# Refining a nanobody against a Variovorax PAAR domain protein

A phenylalanine stood out on the target, a PAAR domain-containing protein from an unclassified Variovorax: the starting nanobody met it with its framework and every CDR loop. All effects on binding, like all structures described here, were predicted by computer rather than measured.

Target sequence: MHDLPPAERESQLSSGGSGLPVIRVGDKTTHGGFVIEGIDDFKIDGVPVSGVGHKVVCPRCFGVHQIAEGSARTVVHGIPIATESMKTTCGALLIASQKRFCLDPSTILTSRTGQAA

Starting nanobody: QVQLVESGGGLVQAGDSLRLSCAASGRNIKPIDMGWFRQAPGKERERVASIIPFRGYTDYADSVKGRFTISRDNAKRTLYLQMNTLKPEDTAVYYCAALDLSGSMYWGQGTQVTVSS

The predicted pose of the binder on its target:
């Protein structure tokens, strides 16, 4: 498996410190939308973690949008993991519901990994 | 097959109220976003109001905020638009729209609303 084991993935997510909280399925956006996709086998507190290309529903922009930004350093199944304050394709900001597990807010642009936008 | 059918349009005077209905029939698409759009002669179609069915989150165009209310009866698969304090500028064909998870958009045939001064 090219990803870290589940327990090791959680130990690499910091609690407290300088990072930003990780985004999961169900997390809201500043447009009043929410995240509807994640990585089924990479969870925090039983909820899948979300990253670049995962779908977001937006009532303001009407339609299905995607997470557009993700971590340069934490990639699971080829998906850069998203944190709070990262953008969707419609320009909304992600809002994390959990605040314990964080990542350094480095951003990878997804234009070279394909269909994120 | 999915079929959306609008009703409740008509000719009214400025200041009047109307309630539009949109009934869905055929295949159950379980929409992730629904909305009302309108198109006046010579103008582009614009979003009027939207709702995310399972969460109840709504969004309104600025021109109708405070006057129009979108709602949905999930059991009846019916979308509503309550239009209060109508103005001549609200004159348009009103369309019901639904969006499924795949990004497919379904439209009704439209219902005419005409507001005379």
């Amino acid at each position: 498996m090219h990803d870290l084991p589940p327990a090791e993935r959680e130990s690499q997510l910091s609690s407290g410190g300088s990072g930003l909280p990780v985004i999961r399925v169900g997390d809201k956006t500043t447009h009043g939308g929410f995240v509807i996709e994640g990585i089924d086998d990479f969870k925090i507190d039983g909820v899948p973690v979300s990253g670049v290309g995962h779908k977001v529903v937006c009532p303001r922009c009407f339609g299905v949008h995607q997470i557009a930004e993700g971590s340069a350093r934490t990639v699971v199944h080829g998906i850069p993991i998203a944190t709070e304050s990262m953008k969707t394709t419609c320009g909304a900001l992600l809002i994390a519901s959990q605040k314990r597990f964080c990542l350094d807010p480095s951003t990878i642009l997804t234009s070279r990994t394909g269909q994120a936008a | 097959q999915v079929q959306l059918v609008e009703s409740g349009g008509g000719l009214v005077q400025a200041g009047d109220s109307l309630r539009l209905s949109c009934a869905a029939s055929g295949r159950n698409i379980k929409p992730i976003d629904m909305g009302w759009f309108r198109q006046a002669p010579g103008k582009e179609r614009e979003r009027v109001a939207s709702i995310i069915p399972f969460r109840g989150y709504t969004d309104y165009a600025d021109s109708v905020k405070g006057r129009f209310t979108i709602s949905r009866d999930n059991a009846k698969r019916t979308l509503y638009l309550q239009m209060n304090t109508l103005k001549p500028e609200d004159t348009a064909v009103y369309y019901c729209a639904a969006l499924d998870l795949s990004g497919s958009m379904y439209w009704g045939q439209g219902t005419q609303v005409t507001v005379s001064s």

Numbering runs sequentially along each chain, without an antibody scheme. That phenylalanine was the target's F62, and the site also included its F34, V57, P59 and R60. Each mutant was built on the best design so far and compared with it.

## 1. I52Y/L101E

Given I52Y/L101E, the model expected greatly diminished binding. Binder I52 in CDR2 had rested against target F34, V57 and P59, while L101 in CDR3 only grazed target I36, K55 and V64. The mutant could not be placed reliably. Tyrosine may have crowded the hydrophobic patch, but the glutamate could also have been responsible.

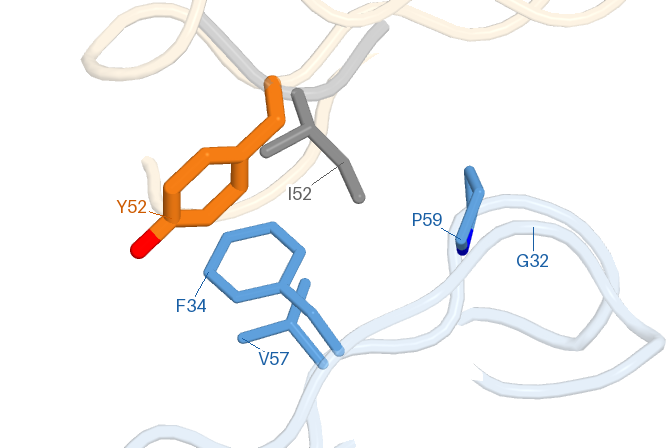
I52Y near target F34, V57 and P59, with the old side chain in gray, the new one in orange and target residues in blue. These views use one predicted model apiece and draw its polar contacts as dashes; the description keeps to bonds found in a majority of the models.

## 2. G35R/A97L

With G35R/A97L, predicted binding went down sharply. Binder G35 in CDR1 had just reached target F62, and A97 in CDR3 lay against it. Both substitutions added bulk, plausibly taking the room this ring needed, though the resulting complex was too uncertain to tell.

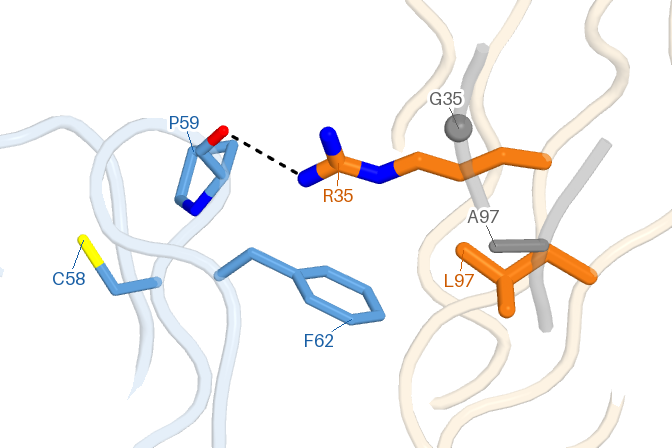
G35R/A97L near target C58, P59 and F62.

## 3. Y57S

Between Y57S and the best design so far, the predicted advantage went to the mutant. The CDR2 tyrosine had leaned on target K28 and F34. Serine gave up K28, kept F34 and hydrogen-bonded to the backbone of target G32, suggesting that a small polar residue could approach the main chain more comfortably. Y57S was carried forward.

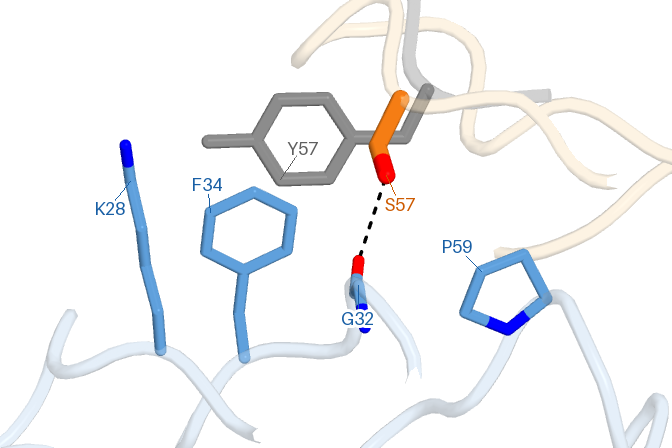
Y57S near target K28, G32 and F34.

## 4. I52P/L101F

The model expected I52P/L101F to bind far more weakly. Binder I52 had covered target F34, V57 and P59, and L101 had brushed target I36 and K55. No dependable arrangement emerged for the mutant. Proline might have distorted CDR2, although its effect could not be separated from the phenylalanine's.

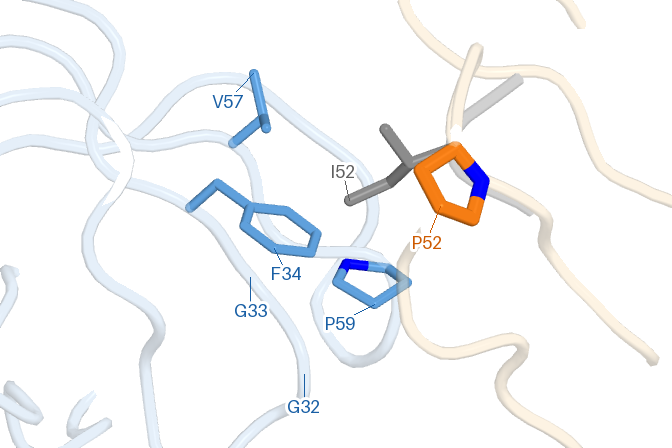
I52P near target F34, V57 and P59, with the mutant laid onto the earlier design's pose.

## 5. D59W

D59W sent predicted binding steeply down. In CDR2, tryptophan still touched target P59 and R60 but lacked the aspartate's salt bridge to R60. Binder D33 also lost its hydrogen bond to the target G63 backbone. New contacts elsewhere, including binder F54 with target F34, apparently could not replace these polar links.

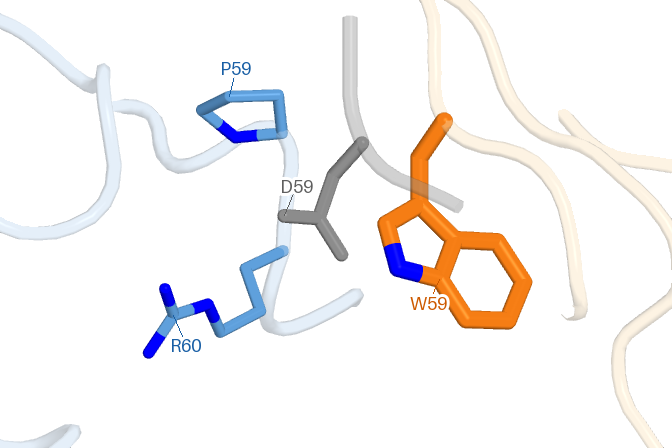
D59W beside target P59 and R60.

## 6. M34E/S50N

Against M34E/S50N, the best design so far held a large predicted advantage. Binder M34 in CDR1 had scarcely met target F62, whereas S50 in CDR2 fitted against target P59 and F62 and hydrogen-bonded to the P59 backbone. The mutant's position was unresolved. Asparagine may have been too large, or glutamate may have buried a charge in the nanobody.

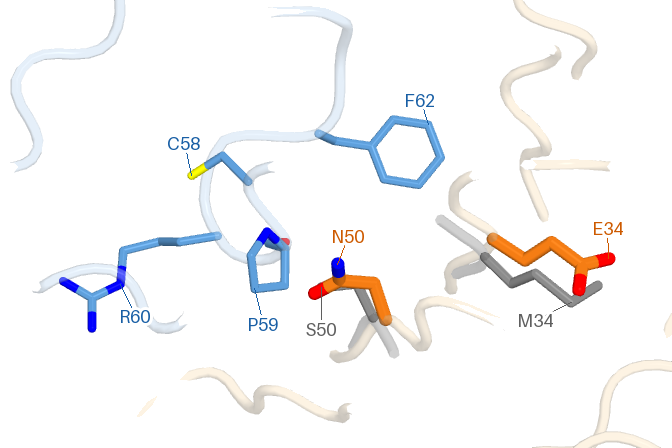
M34E/S50N near target P59, R60 and F62.

## 7. R55S/D59E

Given R55S/D59E, much poorer binding was expected. Binder R55 in CDR2 had lain against target F34, and D59 had paired with target R60. The model found no convincing complex. Glutamate kept the negative charge, so its extra length, the loss of the arginine or both may have been at fault.

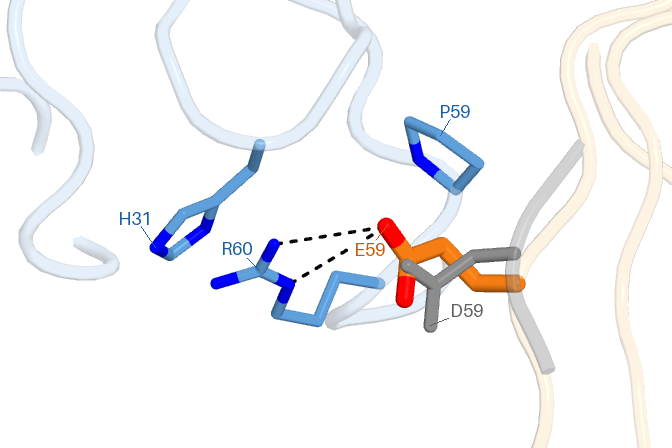
D59E near target H31, P59 and R60.

## 8. S50F

With S50F, computed binding fell a long way, and the mutant had no trustworthy placement. Phenylalanine removed the hydroxyl available to the target P59 backbone and put a ring beside target F62. The space probably suited only a small residue, which would also fit the result with asparagine.

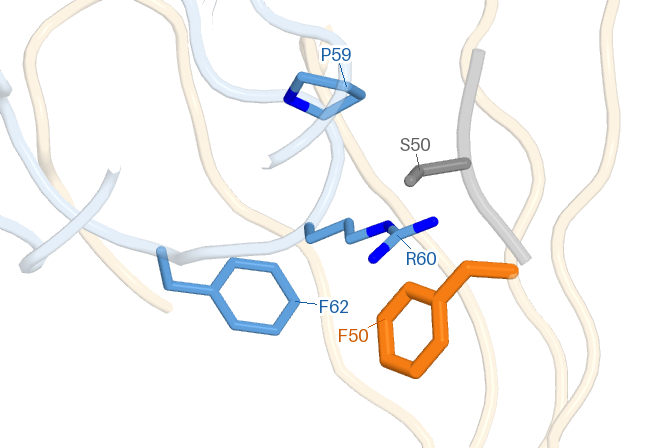
S50F near target P59, R60 and F62.

## 9. R55S

The comparison with R55S favored the best design so far in predicted binding. Serine hardly reached target F34, which arginine's long side chain had covered. Binder S57 also lost contact with F34, and binder I32 with target V64. The drop was smaller than for R55S/D59E, suggesting that the glutamate had done harm of its own.

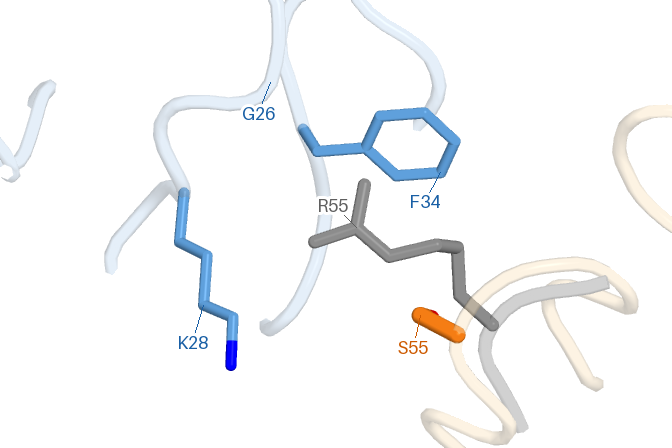
R55S near target G26, K28 and F34.

## 10. M34A

For M34A, the model expected essentially unaltered binding. Alanine, like methionine, only skimmed target F62, so this side chain seemed to offer the interface little. Binder R55 gained a hydrogen bond to the target G26 backbone without evident benefit, and the substitution was not kept.

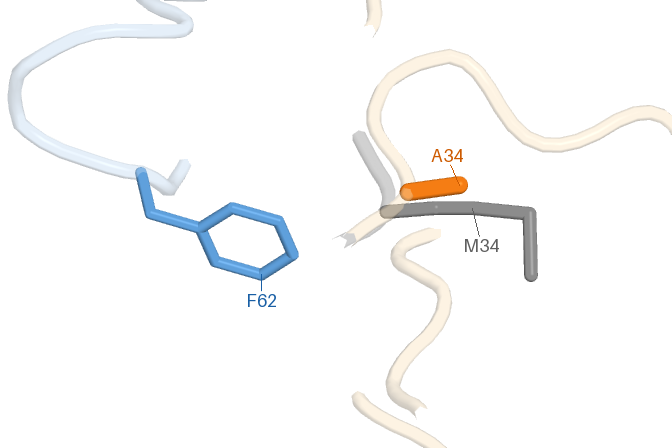
M34A near target F62.

## 11. I52T

I52T lowered predicted binding greatly. Threonine kept target F34 and P59 but lost target V57, and binder S57 slipped off F34. The R55 bond to target G26 appeared again without rescuing the mutant. Together with the tyrosine and proline mutants, this suggested that the patch needed isoleucine's shape and nonpolar surface.

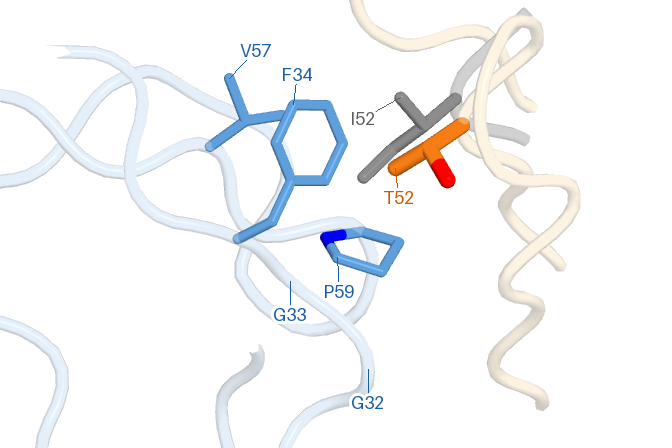
I52T near target F34, V57 and P59.

## 12. R55I/S57T

R55I/S57T trailed the best design so far in predicted binding. Isoleucine maintained contact with target F34, but threonine lost that ring and touched target G32 without serine's hydrogen bond. Binder D33 gained target V57, while I32 lost target V64. Neither substitution could be blamed individually.

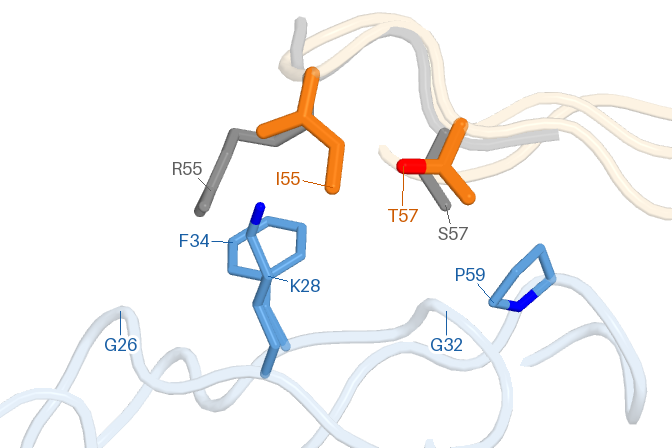
R55I/S57T near target G26, G32 and F34.

## 13. D33Y

Given D33Y, the model expected severely diminished binding. The CDR1 aspartate had sat against target F62 and hydrogen-bonded to the target G63 backbone. With tyrosine, the nanobody could not be positioned with any certainty, perhaps because the ring was too bulky to preserve that close approach.

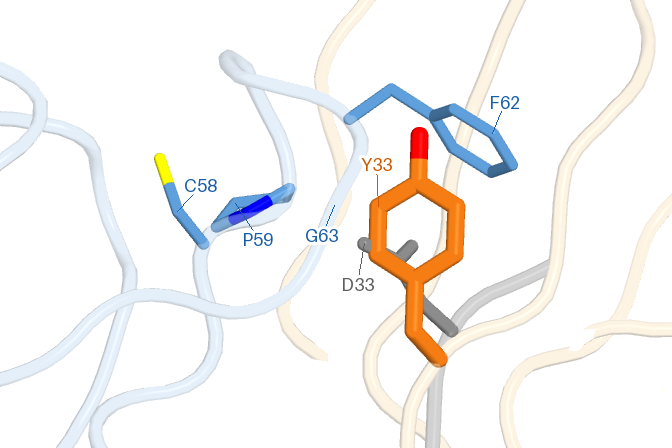
D33Y near target F62 and G63.

## 14. I32V/L101R

With I32V/L101R, predicted binding went up. In CDR1, valine kept target V57 but let go of V64. In CDR3, where leucine had barely reached the target, arginine lay along I36 and hydrogen-bonded to its backbone, while its own backbone bonded to target K55. Binder R55 also bonded to the target G26 backbone. The arginine's new contacts offered a plausible explanation, but neither substitution was tested alone. Both were carried forward.

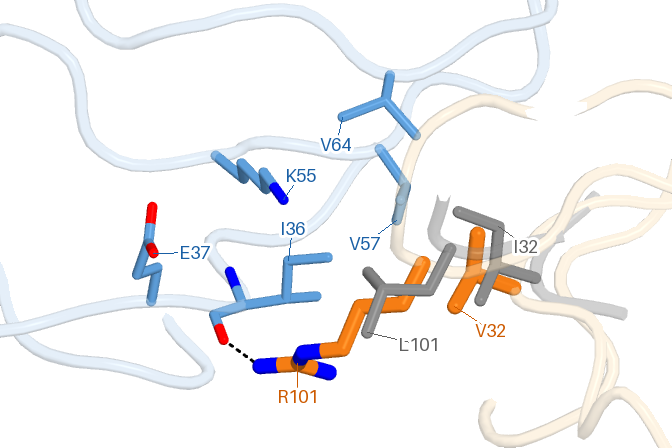
I32V/L101R near target I36, K55, V57 and V64.

## 15. L99S

Set against the best design so far, L99S had the predicted advantage and was kept. The CDR3 leucine had pressed against target G63 and V64, whereas serine only brushed these and F62. Binder D33 gained contact with target V57 and G63, and S57 lost its bond to target G32. Removing bulk may have let D33 settle closer, but the contacts did not clearly explain the gain.

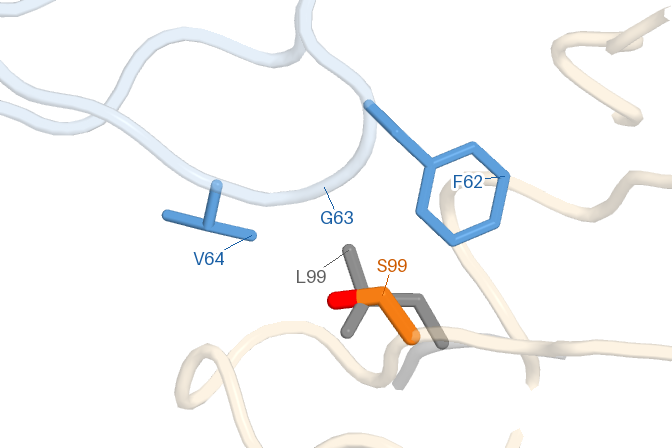
L99S near target F62, G63 and V64.

## 16. S50W/F54M

The model expected far weaker binding from S50W/F54M and produced no reliable complex. Binder S50 had nestled against target P59 and F62, and F54 in CDR2 against target I36 and V57. Crowding by tryptophan would agree with the other enlargements of S50, though methionine's share remained unknown.

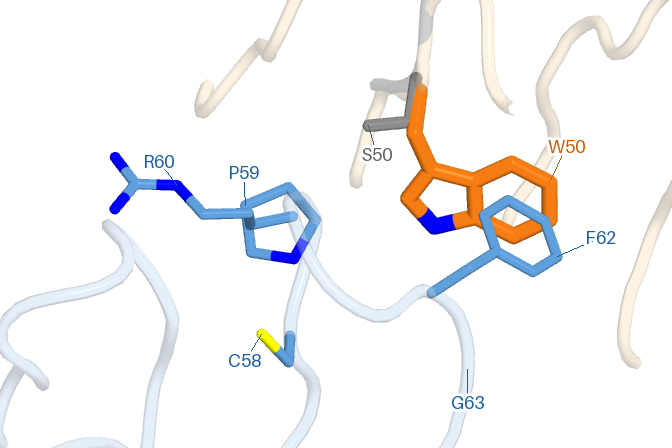
S50W near target P59, R60 and F62, with the mutant laid onto the earlier design's pose.

## What the target wants from a binder

The best design overall combined I32V, Y57S, L99S and L101R. It had a confidently modelled interface and was predicted to bind far better than the start.

Final nanobody: QVQLVESGGGLVQAGDSLRLSCAASGRNIKPVDMGWFRQAPGKERERVASIIPFRGSTDYADSVKGRFTISRDNAKRTLYLQMNTLKPEDTAVYYCAASDRSGSMYWGQGTQVTVSS

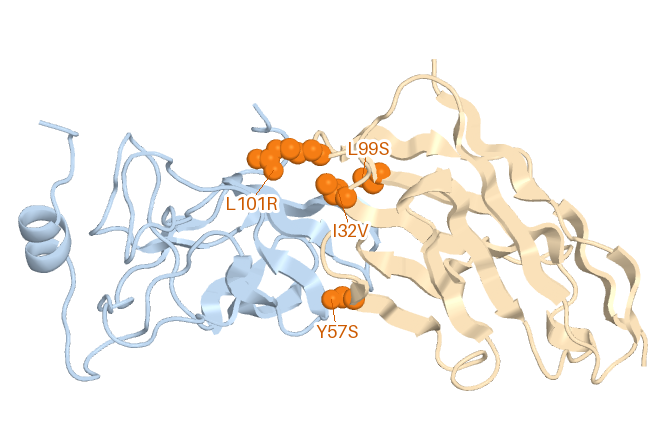
The whole final complex, with the target in pale blue, the binder in pale orange and the side chains that differ from the start as orange spheres.

The predictions favored a close fit around target F62, supplied by binder D33, F37, R47, S50, A97 and M105. The compact polar residues D33 and S50 also bonded to the target backbone at G63 and P59, while framework R47 bonded to that of R60.

Target F34, V57 and P59 favored hydrophobic isoleucine at binder position 52, with arginine at 55 and serine at 57 flanking F34. Target R60 favored aspartate at binder position 59. Serine was preferred to leucine at binder position 99, and arginine at 101, reaching target I36, was favored in combination with V32.

The predictions argued against enlarging binder residues 33 and 50, replacing I52, shortening R55 to serine or giving up the D59 salt bridge. Adding bulk at binder positions 35 and 97 together was also disfavored.